Interviewer: This site on the U6 snRNA-associated Sm-like protein LSm1, from Hymenolepididae, mixes greasy side chains with charged ones. A binder must cover the former without stranding the latter away from water.

The target sequence: MLSLGDVDPSLTNFPGSASLINDLGKRMLVKLRGHKCYIGYLRSIDQFGTILLSETCERIFVGEKYSDVRQGLIVIKGENIALIGEMVSSLQY

The starting 91-residue minibinder: SPNDANKDLVLPDHALPKKEEEVEPAISFLVQLLRAMPNIKAIAVILSKEFFKYAKKFKDVLSKNSGAKVLVFRDDVPREEIDKRLREALQ

Predicted structure:
């Protein structure tokens, strides 16, 4: 997440918690460093950028296809997040 | 299913590259994502002021390698404006 580059190094693996507070309850795509990718609902974020996702699946990409593996409730440390974004359905417009 | 319509949007508004070496992996992942999920019709890529020099690269590579409308913003653009532009791009 890219909000401010001048914060404490222990927090710079993850943008300031204020930017994610507006995303509480939203369906999020979270790409970890490495290959893992999760889709779930953002339920909490702490001061260190650790997030809680609910109703989460791991989306495993194989070429131009994917498979989902149900995970349920998971905790992701902010230091492991490479990319995070909101999955928006057209039904939300 | 109710959400299998071709109108889902992905809005990556956080966690994009903080280091130069992360730019290419991010683009590669987004290409793979957009190709695997053709029901995503538009994507907003939000870049820090420092990395906005890569805006054209993100737009060009993602547009060339997917059917999605690609919009790139600086991180100081209000979310309301991003949402407006996404809606307009999908008309």
């Amino acid at each position: 997440m890219l909000s401010l580059g001048d914060v404490d190094p222990s927090l710079t693996n993850f943008p300031g918690s204020a930017s994610l507070i507006n995303d509480l309850g939203k369906r999020m795509l979270v790409k970890l460093r490495g290959h893992k990718c999760y889709i779930g609902y953002l339920r909490s974020i702490d001061q260190f950028g650790t997030i809680l996702l609910s109703e989460t699946c791991e989306r495993i990409f194989v070429g131009e296809k994917y498979s989902d593996v149900r995970q349920g409730l998971i905790v992701i440390k902010g230091e492991n997040i490479a990319l995070i974004g909101e999955m928006v359905s057209s039904l939300q417009y | 299913s109710p959400n299998d319509a071709n109108k889902d949007l992905v809005l990556p508004d956080h966690a994009l590259p903080k280091k130069e070496e992360e730019v290419e992996p991010a683009i590669s992942f987004l290409v793979q994502l957009l190709r695997a999920m053709p029901n995503i019709k538009a994507i907003a890529v939000i870049l820090s002021k420092e990395f906005f020099k890569y805006a054209k690269k993100f737009k060009d590579v993602l547009s060339k390698n997917s059917g999605a409308k690609v919009l790139v913003f600086r991180d100081d653009v209000p979310r309301e404006e991003i949402d407006k532009r996404l809606r307009e791009a999908l008309q």

Designer: Every structure and change in binding here is predicted, not measured. Initially, the binder's first helix lays Phe29, Leu30 and Leu33 across a patch formed by target Leu29, Phe61 and Leu83, with salt bridges nearby.

Interviewer: Is a candidate with K7H, L9T and F29W a predicted improvement or a regression?

Designer: A large regression, with no reliable pose. Binder Phe29 originally nestles among target Leu29, Lys31, Cys37, Phe61 and Leu83, while binder Lys7 and Leu9 only graze the surface. Tryptophan may be too bulky, but no mutation is isolated.

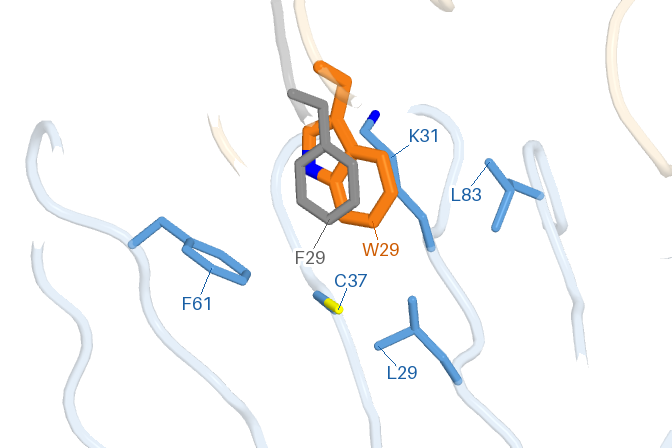
F29W beside target Leu29, Phe61 and Leu83, with the old side chain gray, the new one orange and target residues blue. Only one of the repeated predictions is pictured each time, with dashes for its possible hydrogen bonds; only those that persist from model to model count as bonds in the text.

Interviewer: What happens to modelled affinity with V10F?

Designer: It holds steady, so the baseline stays. This strand position skims target Glu86 with either side chain, although the pose shifts and binder Asp83 gains a hydrogen bond to target Tyr93.

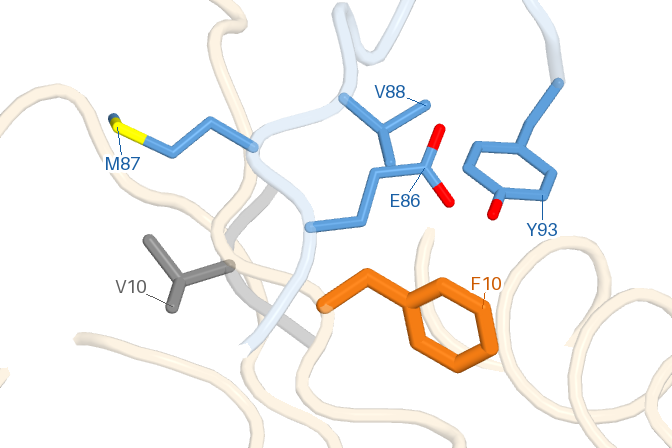
V10F with target Glu86, Met87, Val88 and Tyr93.

Interviewer: Suppose L9E, E22N and R79Q go in together?

Designer: Predicted binding weakens sharply, and no dependable pose emerges. The mutations remove the charges behind two salt bridges, binder Glu22 to target Arg33 and binder Arg79 to target Glu86. That may contribute, as may the new charge on the binder's strand.

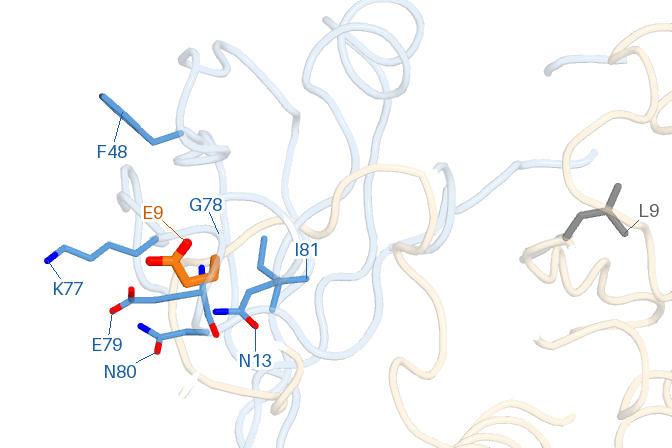
L9E laid onto the earlier pose, with target Asn13, Phe48 and Lys77 through Ile81.

Interviewer: How do L11V, P17L and A36D compare with the baseline?

Designer: They are predicted to be far worse, with no trustworthy placement. Binder Leu11 and Pro17 originally make little or no contact, whereas its helical Ala36 sits against target Phe61, Glu64 and Lys65. Aspartate might be repelled by that glutamate, though the other mutations could matter too.

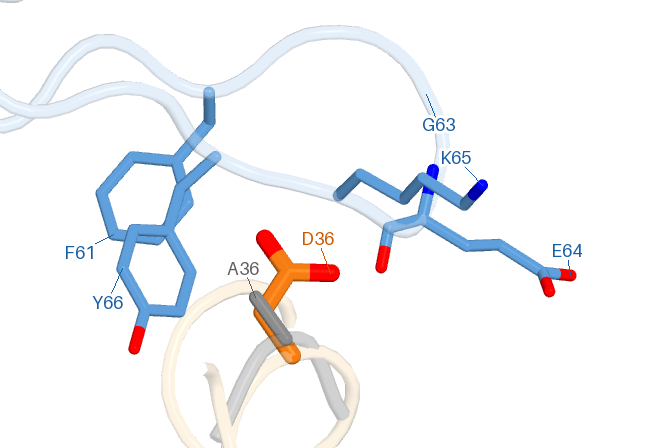
A36D with target Phe61, Glu64 and Lys65.

Interviewer: What do P12K, E21K and E22Q do to computed affinity?

Designer: It rises greatly, making this the baseline. Binder Pro12 only brushes the target's strand; in the shifted pose, Lys12 forms a backbone hydrogen bond and a salt bridge with target Glu86. Proline lacks an amide hydrogen, so replacing it plausibly helps the strands pair. In the binder's helix, position 21 still has no steady partner and position 22 loses its bridge to target Arg33. The credit belongs to the set.

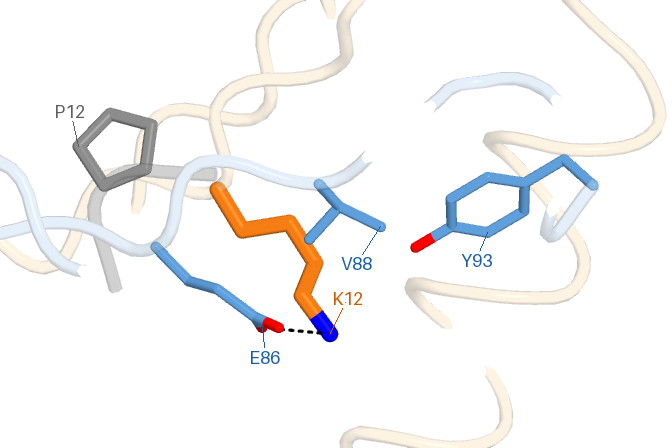
P12K with target Glu86, Val88 and Tyr93, the old binder laid onto the new pose.

Interviewer: What would follow from K12E, F29A and L90I?

Designer: Much weaker predicted binding, and an unresolved pose. Binder position 12 now has the same charge as its former partner, target Glu86, position 29 loses its ring, and Leu90, which lay against target Tyr93, changes shape. Their effects cannot be separated.

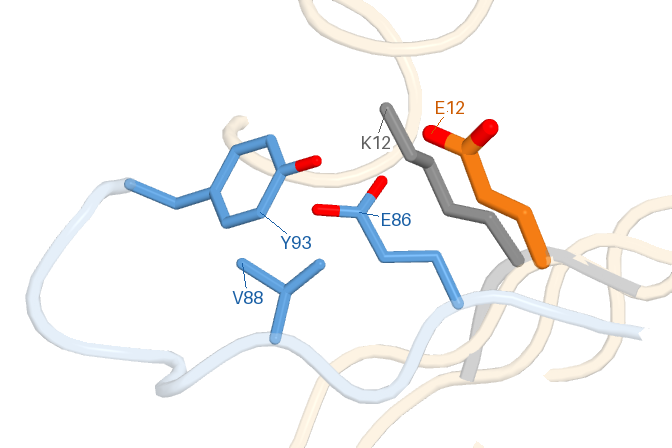
K12E laid onto the earlier pose, with target Glu86, Val88 and Tyr93.

Interviewer: Is D13V a step forward or back?

Designer: A predicted step forward, and it joins the baseline. On the binder's strand, Asp13 touches target Leu83, while valine also reaches Ile84 and Gly85. Valine favors strands and avoids putting charge against leucine, which probably explains the gain. Binder Lys18 also acquires a hydrogen bond to target Asn13.

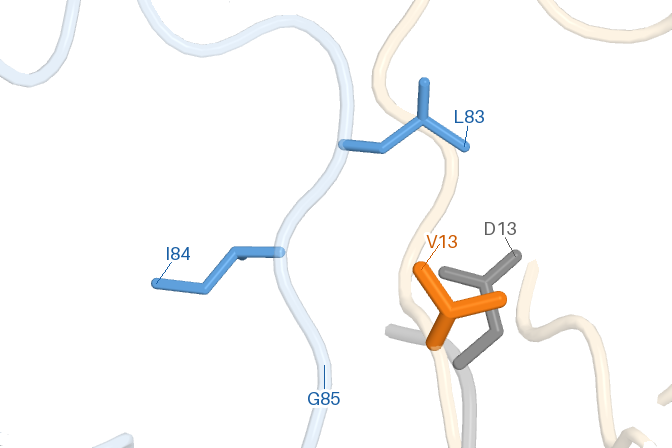
D13V with target Leu83, Ile84 and Gly85.

Interviewer: How does expected affinity respond to K18E?

Designer: It stays level, so lysine remains. This binder loop residue swaps a like-charge encounter with target Arg33 for a salt bridge, but surrenders hydrogen bonds to target Asn13 and Glu79. The effects may cancel.

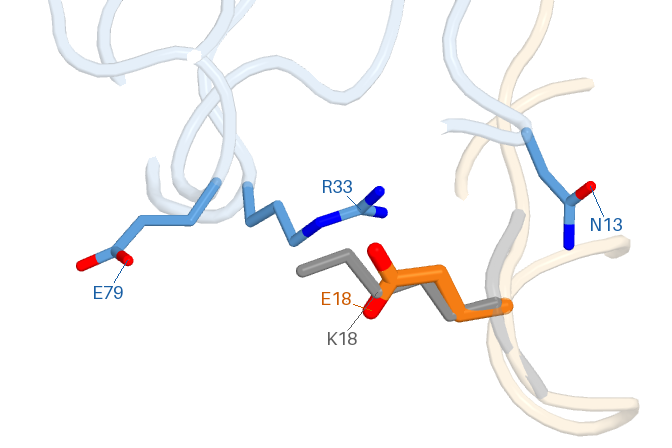
K18E with target Asn13, Arg33 and Glu79.

Interviewer: Suppose the binder takes D4F, D8M and L11R?

Designer: Modelled binding falls steeply. Binder Asp4 trades salt bridges with target Arg27 and Arg59 for a phenylalanine contact with target Leu91. Binder Met8 and Arg11 find no steady partners, and backbone bonds from binder positions 8 and 10 to target Ser90 and Val88 vanish. Together, the mutations seem to unzip that end of the strand.

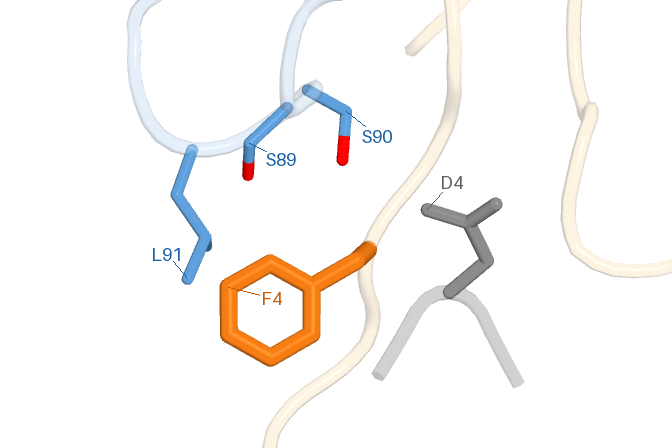
D4F with target Ser89, Ser90 and Leu91, the old binder laid onto the new pose.

Interviewer: Is L9V better or worse than the baseline?

Designer: Neither, by prediction, so it is set aside. Binder Leu9 skirts the target's strand, while valine rests on target Val88. Elsewhere, binder Asp4 loses its bridge to target Arg59, perhaps offsetting that.

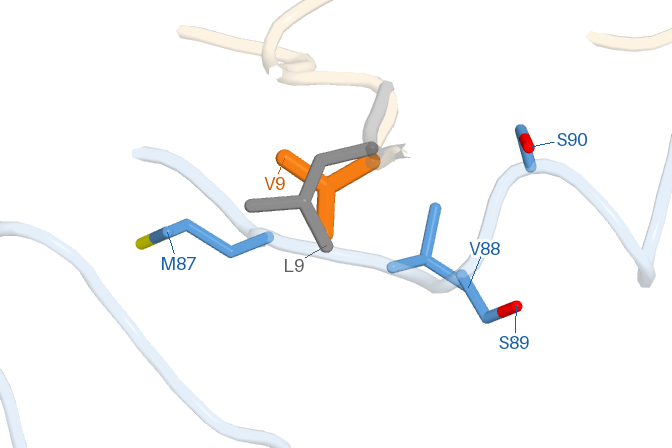
L9V with target Met87 through Ser90.

Interviewer: What happens with D75N?

Designer: Computed affinity hardly moves, and the baseline stands. Binder Asp75, in a loop, just grazes target Pro15, and asparagine makes no lasting contact, suggesting a peripheral position.

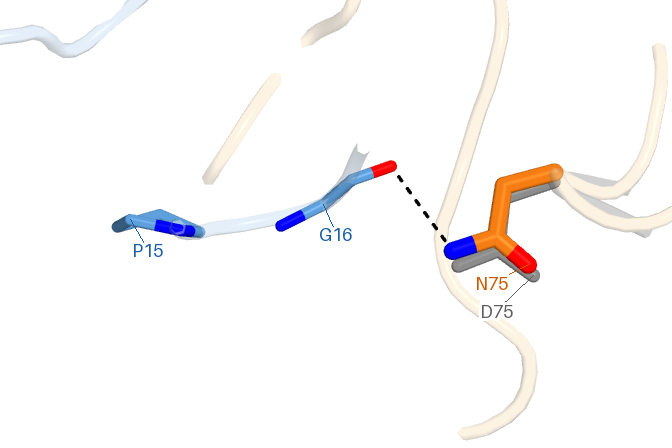
D75N with target Pro15 and Gly16.

Interviewer: What would L9M, L11F and F29S do?

Designer: Little to predicted binding, so they are not kept. Binder Ser29 gives up the ring's broad contacts and hydrogen-bonds to target Lys31. Meanwhile, binder Met9 and Phe11 settle along the target's strand more closely than the leucines did, with Phe11 also reaching target Leu29. That packing may compensate.

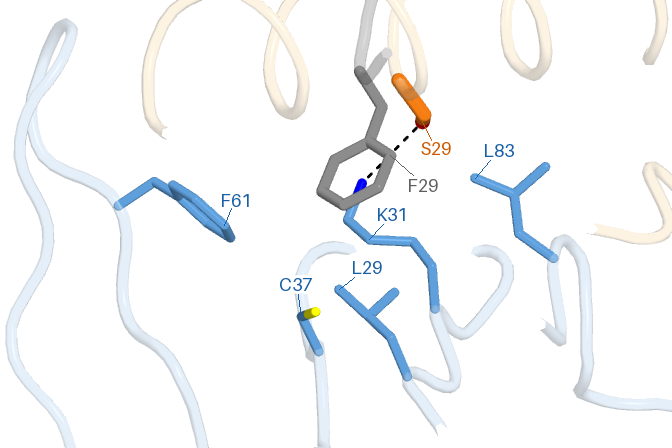
F29S with target Leu29, Lys31, Phe61 and Leu83.

Interviewer: Is L30Y an improvement or a regression?

Designer: A predicted regression. Both side chains on the binder's helix meet target Leu83, and binder Lys18 loses its bond to target Asn13, as it also does in neutral candidates. The contacts don't explain the drop.

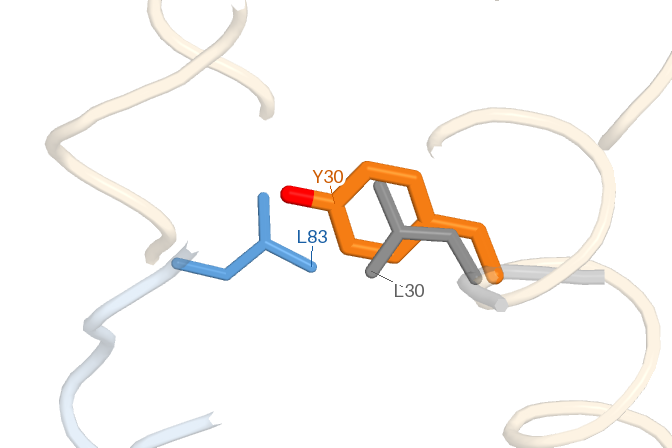
L30Y with target Leu83.

Interviewer: Where does K18Q take modelled affinity?

Designer: It remains about the same, leaving the baseline unchanged. Glutamine still leans on target Arg33, shedding both lysine's repulsion and its hydrogen bonds, possibly another even trade.

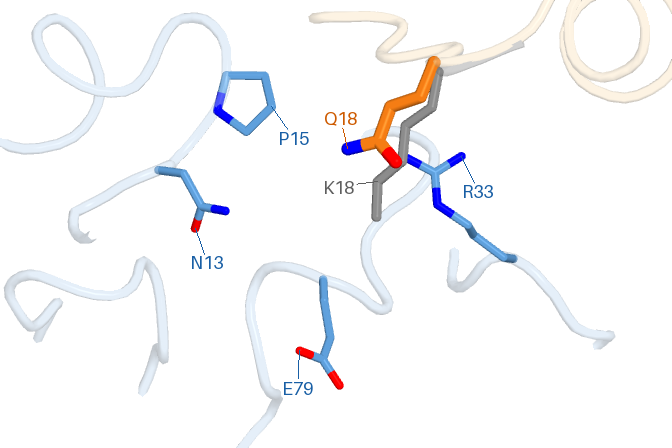
K18Q with target Asn13, Pro15, Arg33 and Glu79.

Interviewer: Suppose S1P, K18E and R79K are combined?

Designer: Little change is predicted, and none is retained. The binder's tip stays loosely engaged, and its Glu18 again pairs with target Arg33. In its third helix, Lys79 loses arginine's contacts with target Ser19, Asn22 and Asp23 while staying near the like-charged target Lys26.

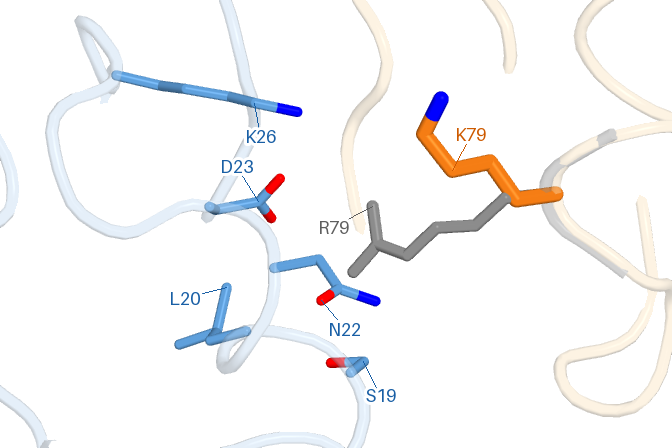
R79K with target Ser19, Asn22, Asp23 and Lys26.

Interviewer: How does a candidate with S1P, P2E and L30F compare?

Designer: On par in the predictions, so the baseline holds. The binder's first two residues remain largely free, and Phe30 meets target Leu83 as leucine did. This hints that tyrosine's trouble is its hydroxyl rather than its ring, though the accompanying mutations blur the comparison.

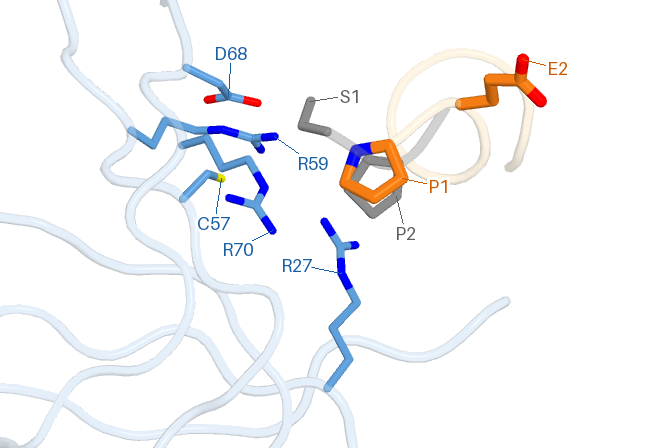
S1P and P2E with target Arg27, Cys57, Arg59 and Asp68.

Interviewer: What happens to expected affinity with D4Y, F29M and Q32E?

Designer: It holds steady, and the set is not adopted. Binder position 4 loses its salt bridges, and position 32 lets go of target Phe61 and Gly63. Binder Met29 keeps target Lys31 and Leu83 while reaching Arg33, His35 and Ala82, so flexible repacking may cover the losses.

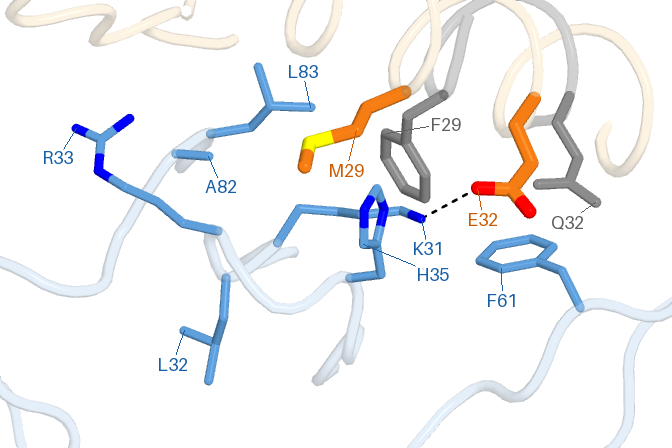
F29M and Q32E with target Lys31, Arg33, Phe61 and Leu83.

Interviewer: And if L11S is introduced?

Designer: Predicted binding barely changes, so leucine stays. Serine replaces a glancing strand contact with a hydrogen bond to the backbone of target Glu86, which may only repay the cost of leaving water.

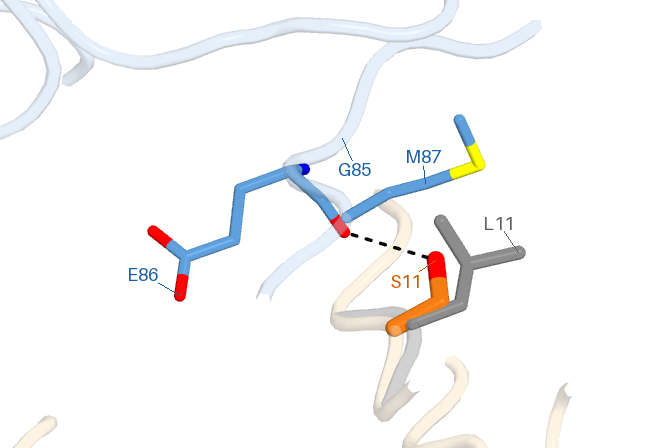
L11S with target Gly85, Glu86 and Met87.

Interviewer: Which design comes out best overall?

Designer: The one carrying P12K, D13V, E21K and E22Q. It is predicted to bind far better than the start, with a confidently modelled interface.

Its sequence: SPNDANKDLVLKVHALPKKEKQVEPAISFLVQLLRAMPNIKAIAVILSKEFFKYAKKFKDVLSKNSGAKVLVFRDDVPREEIDKRLREALQ

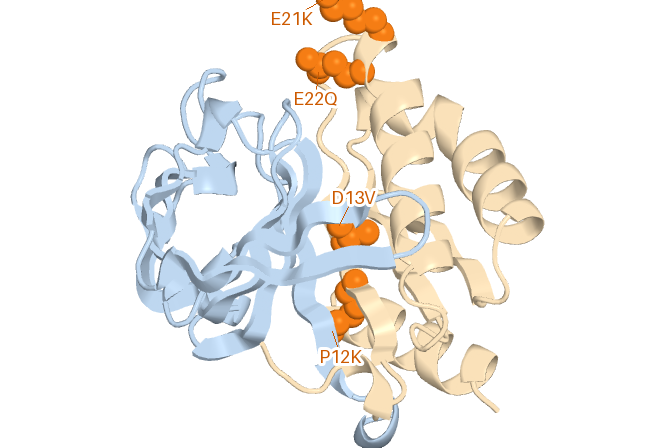
The final complex, with the target pale blue, the binder pale orange and side chains that differ from the start as orange spheres.

Interviewer: What does this target want from a binder?

Designer: The predictions favor backbone pairing along target Ala82 to Ser90, supplied by binder positions 8, 10, 12, 14 and 16. Within that stretch, they favor a compact hydrophobic residue at 13 and, as part of a combination, lysine at 12 facing target Glu86.

They also favor a helix covering target Leu29, Phe61 and Leu83 with nonpolar side chains at binder positions 29, 30 and 33, plus a small alanine at 36. Binder position 29 accepts methionine or serine alongside other mutations, and position 18 tolerates either charge. The binder's third helix adds contacts with target Asp23 and Tyr93.

The predictions argue against tyrosine at binder position 30. Less certainly, because the evidence comes from grouped mutations, they discourage acids at 12 or 36, tryptophan or alanine at 29, and changes that break the backbone pairing.